Reading a nanobody interface with a SUKH-3 protein, one round at a time

The target is a SUKH-3 domain-containing protein from Actinomycetes, possibly just one domain of the full protein. The binder is a 117-residue nanobody.

Target sequence: MDLDVSSESRAALAAQGWTKDRSVDVSALIGRLEAVGFRVDDWMRGVLGSLVGIRVSPVNEDGVNFQNGDPFVVDPLAIGVRHFSEARELQDRFKVTFCPLGWWLCRSHVYFSTEGPVVASLPGVIWHVGSTLSEAIDMMLLGNRPLVRLLSEDGMESRDF

Starting nanobody: EVQLVESGGGLVQPGGSLRLSCVGSGRSIRDAIMGWYRQAPGQEPEFLARIFTSGKTYYADSVKGRFTISRDLAKSTVYLQMDYLKPEDTAVYYCNALYLGRISSAWGQGTQVTVSS

Co-folded model of the target and the binder:
């Protein structure tokens, strides 16, 4: 699967063994996600097959927009099996179908969607990571724009996609 | 850049109590969301507690009612009071500082807690 990421992000993924032809067998993984209640379409299957097991550190840990040394880790089972209620709430709030991808900043749970939006969630905080998967990967690896907070603490304003 | 150092871990009997400390330096923790996590060998890190800049707190269900997060801004310190400890609480405990203006995340080195008879 070809990802429409920047050349810098592509190089960072490649350094971790990723190629556009990467395809891990994810049939058992998807079966477990679907048993919990996730709906995984064919495009999501392709994304997971391309990325599962990838662990990539940010290219610039002290960027202009934010400081982060936390890696992006593609491990959907670590997140999805225990947190389907979180995902359901996010789906209801933002009107998209989410699939777990892995974890990132502060051990936040990363969810992606066929509709495009990618969010990172932890108790009391939600970030908009990207409007597409490729934009979100560029964000997590490059810090190329300010991170948009959708929810933090009591009564913080939420932002629709 | 904030630097975080945890302390207060050790060996304790089931049903006992410990108070962990996390001392911040290099940058004020006043503007940070502070959190506690733990990791047992062979397991994924687990979120435990968070204190927001407003002073509001948030707890994982697994520790709610037993653990209390607090802070003393004058001492640049965040605490985790752990009561009614169980063998299942055995882990390395980490604190985290998360800044939301210019996003920044930092972790301490961890302190070992062992609950055993």
């Amino acid at each position: 699967m070809d990802l429409d990421v920047s050349s810098e992000s592509r190089a960072a993924l490649a350094a971790q063994g990723w190629t556009k032809d990467r395809s891990v067998d994810v049939s058992a993984l998807i079966g477990r996600l679907e048993a919990v209640g996730f709906r995984v379409d064919d495009w999501m299957r392709g994304v997971l097959g391309s990325l599962v097991g990838i662990r990539v550190s940010p290219v610039n840990e002290d960027g202009v927009n934010f400081q982060n040394g936390d890696p992006f880790v593609v491990d959907p089972l670590a997140i999805g099996v225990r947190h389907f209620s979180e995902a359901r709430e996010l789906q209801d709030r933002f009107k998209v179908t989410f699939c777990p991808l892995g974890w990132w900043l502060c051990r936040s749970h990363v969810y992606f969607s066929t509709e495009g939006p990618v969010v990172a969630s932890l108790p009391g905080v939600i970030w908009h990571v990207g409007s597409t998967l490729s934009e979100a990967i560029d964000m997590m690896l490059l810090g190329n724009r300010p991170l948009v907070r959708l929810l933090s603490e009591d009564g913080m304003e939420s932002r629709d996609f | 850049e904030v630097q975080l150092v945890e302390s207060g871990g050790g060996l304790v009997q089931p049903g006992g109590s410990l108070r962990l400390s996390c001392v911040g330096s290099g940058r004020s923790i006043r503007d940070a969301i502070m959190g506690w996590y733990r990791q047992a060998p062979g397991q994924e890190p687990e979120f435990l507690a968070r204190i927001f800049t407003s002073g509001k707190t948030y707890y994982a269900d697994s520790v709610k009612g037993r653990f209390t997060i607090s802070r003393d801004l004058a001492k640049s310190t965040v605490y985790l009071q752990m009561d009614y400890l169980k063998p299942e609480d055995t882990a390395v405990y980490y604190c985290n500082a998360l800044y939301l203006g210019r996003i920044s995340s930092a972790w301490g080195q961890g302190t070992q807690v062992t609950v055993s008879s």

Residues are numbered sequentially along each chain, without an antibody numbering scheme. At the start, the binder's CDR3 loop lies along the target's D62–D70 loop and meets L105, C106, W127, L147 and R149. CDR2 faces the target's L122–V125, E153 and D154, while framework residues reach its R107.

Every structure and outcome here is a computed view of the interface, and none comes from the lab. Each round makes substitutions in the best design so far, which is replaced only when a variant improves on it.

1. Q: In what direction, if any, would N96R+I103R move predicted binding? A: Sharply downward. In CDR3, N96 only grazes the target's C106, while I103 nestles against the target's F66, L105 and L147 and shares a backbone hydrogen bond with its Q67. The variant has no reliable modelled placement. A charge among those oily side chains is plausibly costly, but this round cannot separate the two arginines.

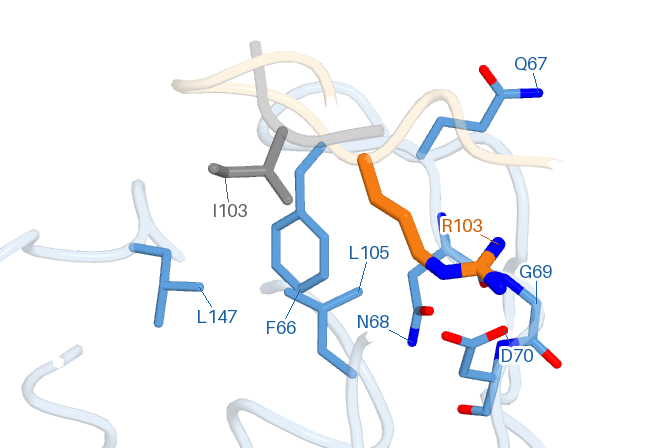
I103R, with the variant laid onto the earlier pose, shows the old side chain in gray, the new in orange and target residues including F66, L105 and L147 in blue. Dashes in these pictures mark polar contacts in a single prediction; some don't hold up in repeat predictions, and the text doesn't count them.

2. Q: Is S54G+L100V predicted to strengthen or weaken binding? A: Neither; it stays about the same. In CDR2, glycine gives up S54's hydrogen bond to the target's E153. In CDR3, L100 rests on the target's W127 and R149, whereas the shorter valine just brushes R149. Gains nearby may compensate: the binder's F52 reaches the target's D154, and its K56 forms a salt bridge with E153. The starting design stays.

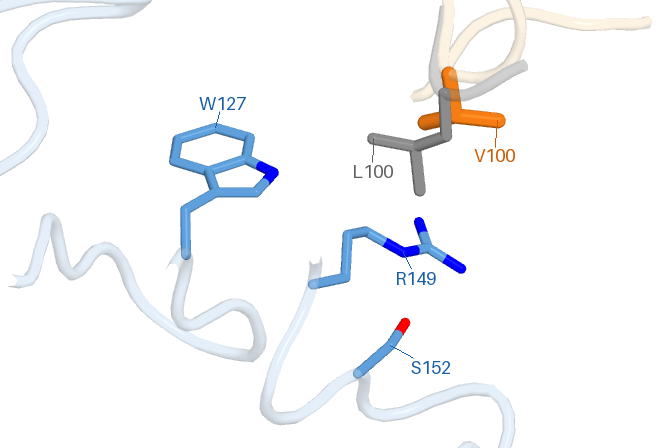
L100V beside the target's W127, R149 and S152.

3. Q: Is the S54T version a better binder, by prediction? A: No, they are on par. Threonine leans on the target's D154 instead of hydrogen-bonding to E153, and the binder's F52 and K56 make the same gains as in round 2. The serine's bond appears replaceable, and the starting design again stays.

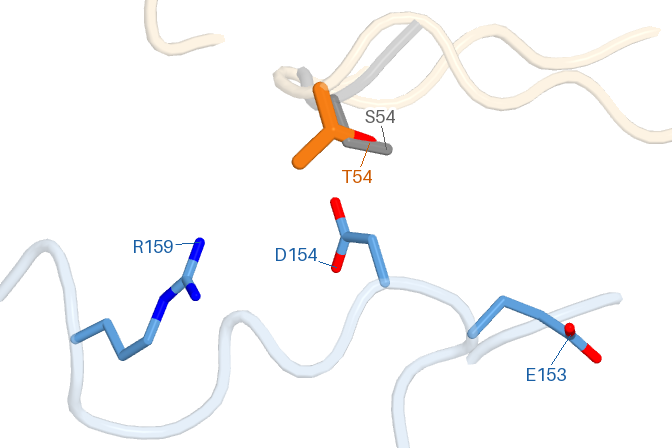
S54T near the target's E153 and D154.

4. Q: Would you expect L98F+R102Q to help the binder engage? A: No, it is predicted to hinder engagement greatly. In CDR3, L98 sits against the target's C106 and W127. R102 forms a salt bridge with the target's D62, hydrogen-bonds to the G63 and V64 backbone and lies on F66. The variant finds no dependable pose. Phenylalanine may crowd its site, and glutamine lacks arginine's charge and reach; either could be responsible.

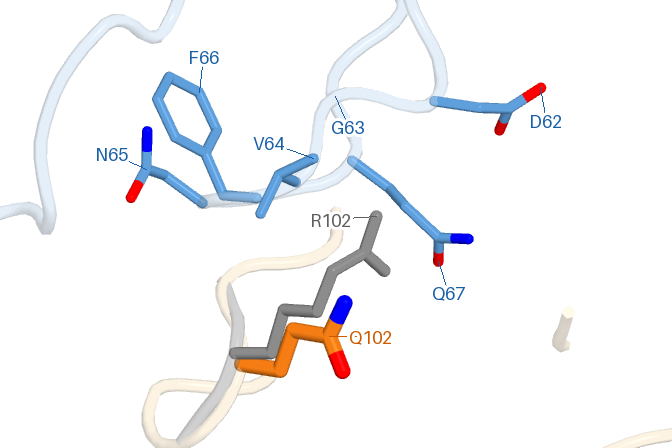
R102Q beside the target's loop from D62 to Q67.

5. Q: Which way would I103F move predicted binding? A: Downward. Phenylalanine keeps the backbone bond to the target's Q67 and the packing on L105 and L147, but trades F66 for W127. Its binder neighbors suffer too: R102 leaves the target's F66, and S104 loses its hydrogen bond to Q67. Being hydrophobic seems insufficient here, since the larger ring apparently disturbs the fit against the target's loop.

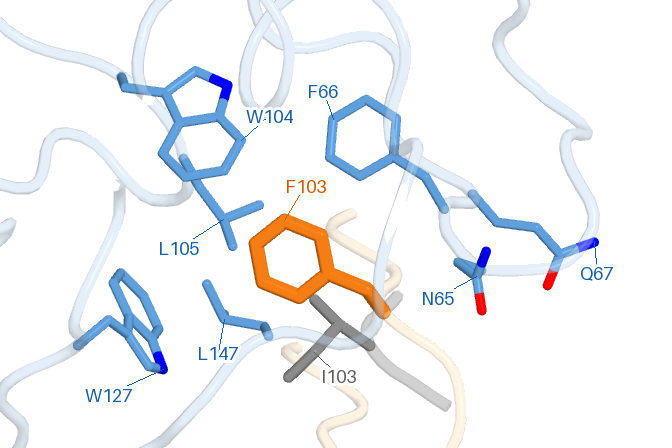
I103F among the target's F66, L105, W127 and L147.

6. Q: Is S54G+S105T predicted to strengthen or weaken binding? A: To strengthen it. In CDR3, T105 keeps the backbone bond to the target's Q67, switches a hydrogen bond from D70 to N68, and adds packing on L105 and C106, as suits its extra methyl group. G54 loses the bond to the target's E153, but the binder's T53 now hydrogen-bonds to D154 and its F52 packs there. The binder's W107 loses touch with C106. Either substitution may contribute, and both are carried forward.

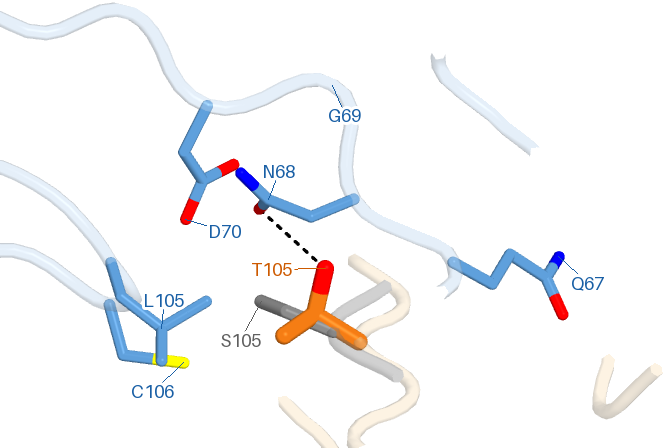
S105T with the target's Q67, N68, D70, L105 and C106.

7. Q: Does L100Q make a better binder than the best design so far? A: Yes, it is predicted to be better. By now L100 packs only on the target's R149. Glutamine preserves that contact and adds hydrogen bonds to R149 and S152. An amide likely suits these polar neighbors better than a hydrocarbon does. Q100 is carried forward.

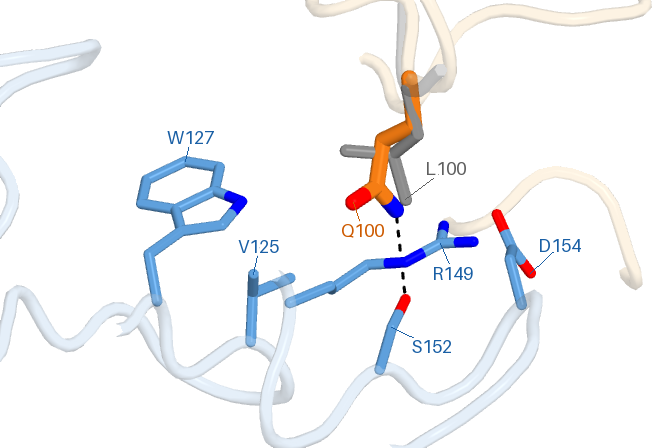
L100Q near the target's W127, R149 and S152.

8. Q: Would you expect G54S+I103G to help engagement? A: No, it should hinder it badly, according to the prediction. The restored serine rests on the target's D154. G103 keeps the backbone bond to the target's Q67 but has no side chain to meet F66, L105 and L147, and the binder's R102 loses its hold on D62, G63 and F66. The emptied hydrophobic site is the likelier cause, although the substitutions arrive together.

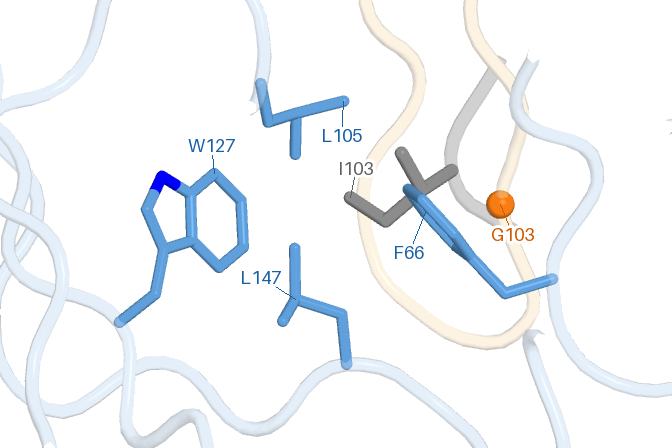
I103G with the target's F66, L105, W127 and L147.

9. Q: In what direction, if any, would F52Y+G54H shift predicted binding? A: Downward. In CDR2, F52 covers the target's G124, V125, E153 and D154. Tyrosine gains a hydrogen bond to the P123 backbone but retains only E153 from that set, and H54 hardly reaches E153 and D154. The binder's F47 also leaves the target's P123, and its K56 loses the salt bridge to E153. The added bulk may displace this side of the binder.

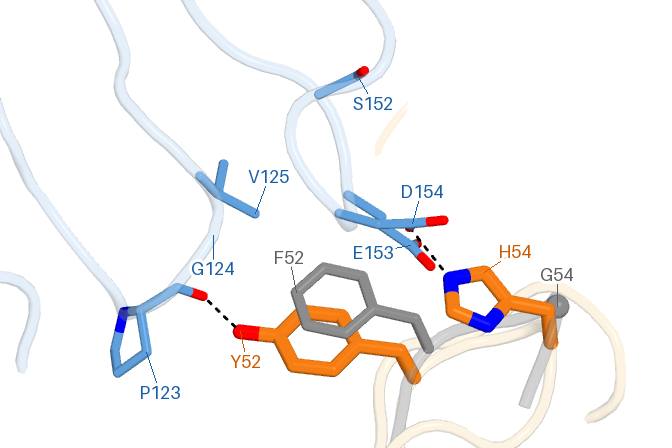
F52Y and G54H facing the target's P123–V125, E153 and D154.

10. Q: Is F52L+R102I predicted to strengthen or weaken binding? A: To weaken it. L52 touches only the target's E153. I102 rests on the target's N65, surrendering arginine's salt bridge to D62, its backbone hydrogen bonds and its contact with F66. A hydrocarbon cannot supply those polar interactions, but with both positions losing contacts, neither takes the blame alone.

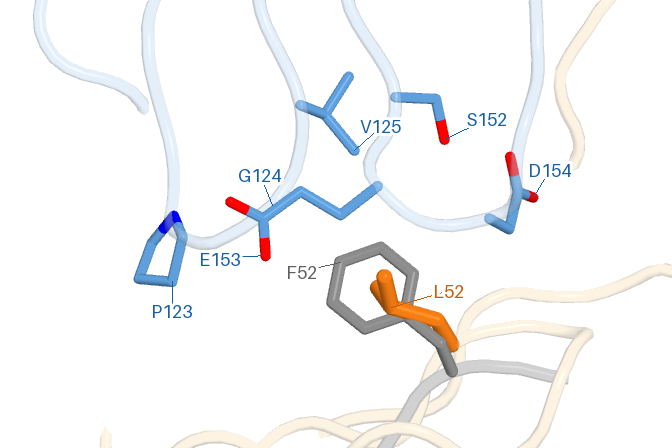
F52L near the target's G124, V125, E153 and D154.

11. Q: Is the I103R version predicted to be the better binder? A: No, it is far poorer. Arginine merely skims the target's Q67, losing both the backbone bond and the packing on F66, L105 and L147. The binder's R102 also lets go of D62 and F66. This isolates one substitution from round 1, and suggests that a long, charged side chain cannot settle into this hydrophobic site.

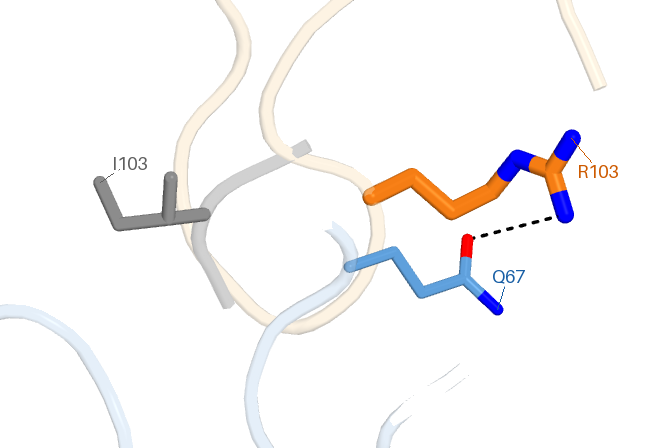
I103R near the target's Q67, with the old binder laid onto the new pose.

12. Q: Would you expect Y58F+S104D to help the binder engage? A: No, it is predicted to hinder it. In CDR2, Y58 packs on the target's P123, G124 and E153 and hydrogen-bonds to E153; phenylalanine, lacking the hydroxyl, loses that bond and the P123 contact. In CDR3, D104 touches the target's Q67 without serine's hydrogen bond, and the binder's R102 loses its bridge to D62. Extra negative charge may be unwelcome beside this acidic loop, though either substitution could explain the drop.

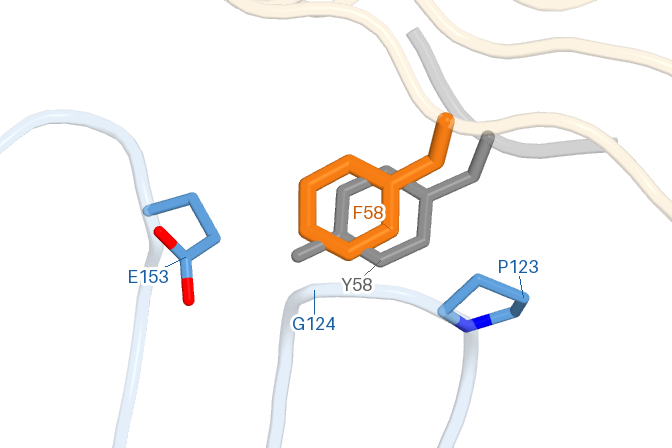
Y58F against the target's P123, G124 and E153.

13. Q: Where would F52W+S104E take predicted binding? A: Downward. Tryptophan hydrogen-bonds to the target's P123 backbone and keeps G124, V125 and E153, but loses D154. The binder's K56 and Y58 stop packing on E153, perhaps nudged by the larger ring. E104, like aspartate before it, meets the target's Q67 without a hydrogen bond. The two effects cannot be told apart.

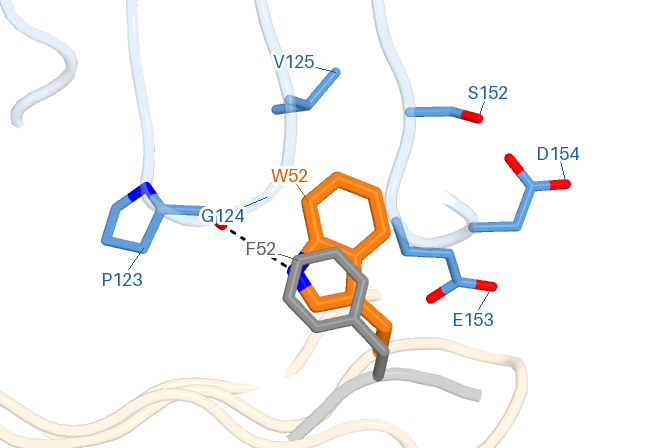
F52W over the target's P123–V125, E153 and D154.

14. Q: Is F52W+N96E predicted to strengthen or weaken binding? A: To weaken it greatly. No trustworthy pose emerges, so there are no new contacts to read. W52 still allows a pose in round 13, which casts suspicion on E96. The binder's N96 scarcely meets the target's C106, so its contacts do not explain the loss; it may help shape CDR3.

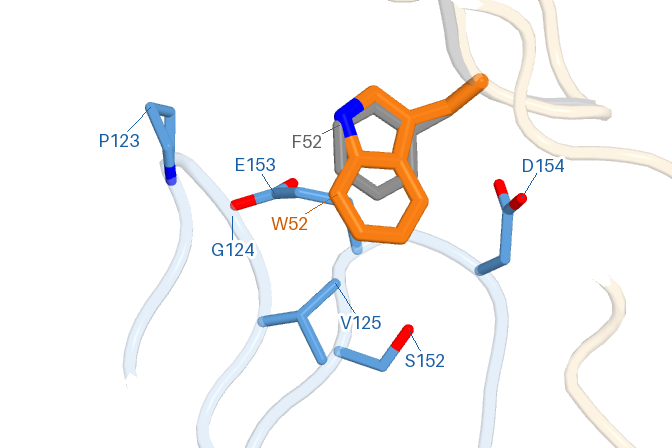
F52W near the target's P123–V125, E153 and D154, with the variant laid onto the earlier pose.

15. Q: Does Y58N come out as a better binder in the prediction? A: No, a poorer one. Asparagine still touches the target's P123 but loses G124 and E153, including the hydrogen bond. The binder's K56 also parts from E153, and its Q100 from S152. A small polar group apparently cannot replace tyrosine's broad ring and far-reaching hydroxyl.

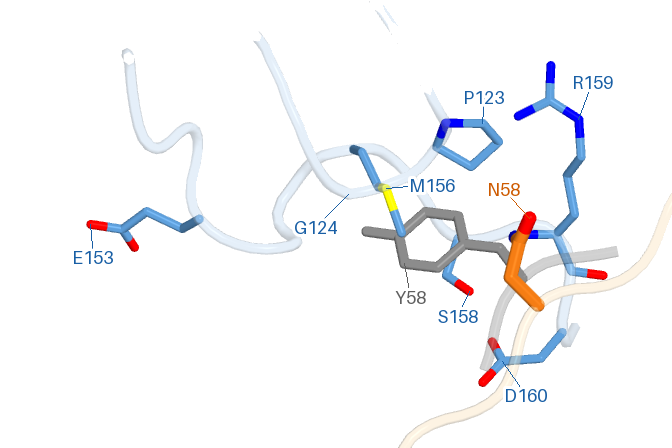
Y58N near the target's P123, G124 and E153.

16. Q: Would you expect R50I+F52H to help engagement? A: Yes, it is predicted to help greatly. In CDR2, I50 packs on the target's L122 as arginine does, without placing a charge against that oily residue. H52 hydrogen-bonds to the target's P123 backbone and packs on G124 and D154. Tyrosine and tryptophan make that bond in poorer designs, so it is unlikely to be the whole explanation. The binder's framework E44 also moves away from the like-charged D75, gaining a salt bridge to the target's R55 and packing on W103, while its L98 reaches L105. Both substitutions are kept, with the credit unresolved between them.

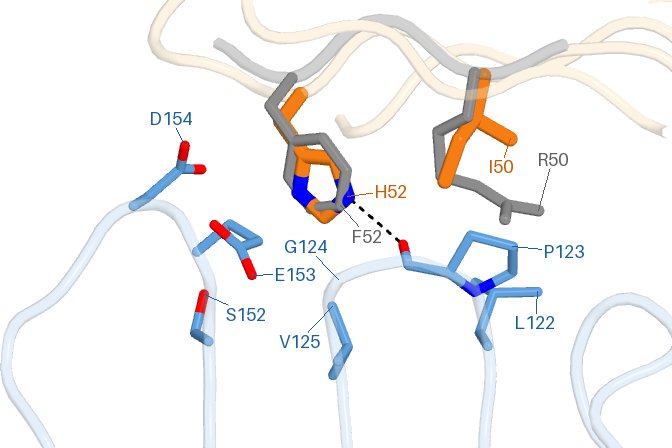
R50I and F52H beside the target's L122–V125, E153 and D154.

The best design overall is that of round 16, carrying R50I+F52H+S54G+L100Q+S105T. Its modelled interface is confident, and its predicted binding is far better than at the start.

Final nanobody: EVQLVESGGGLVQPGGSLRLSCVGSGRSIRDAIMGWYRQAPGQEPEFLAIIHTGGKTYYADSVKGRFTISRDLAKSTVYLQMDYLKPEDTAVYYCNALYQGRISTAWGQGTQVTVSS

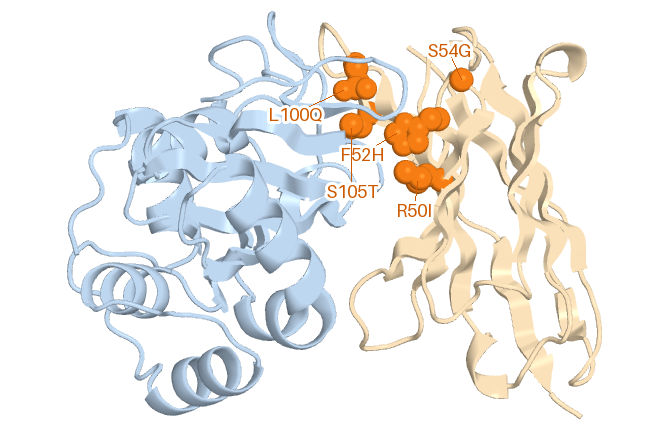
The final complex, with the target pale blue, the binder pale orange and side chains that differ from the start as orange spheres.

What does this target want? In CDR3, the predictions favor a medium-sized, branched hydrophobic residue at 103, against the target's F66, L105 and L147; glycine, phenylalanine and arginine variants all fare worse. They favor keeping R102 for the target's D62 and nearby backbone, S104 for its Q67, and L98 for its C106 and W127. T105 offers both hydrogen bonding and packing. Position 100 suits a polar glutamine beside the target's R149, although its hydrogen bonds do not persist in the final model.

In CDR2, the predictions favor Y58 against the target's P123, G124 and E153, and the pairing of hydrophobic I50 with compact, hydrogen-bonding H52. Small residues are tolerated at 54, and T53 and G54 end up bonding to the target's D154. In the framework, the binder's E44 pairs with the target's R55 and R107, and its W107 with D70.

The predictions disfavor variants with charge at 96, acids at 104, no arginine at 102, or tyrosine, tryptophan or leucine at 52. Those all come from paired substitutions, so they are less certain than the lessons at 58, 100 and 103.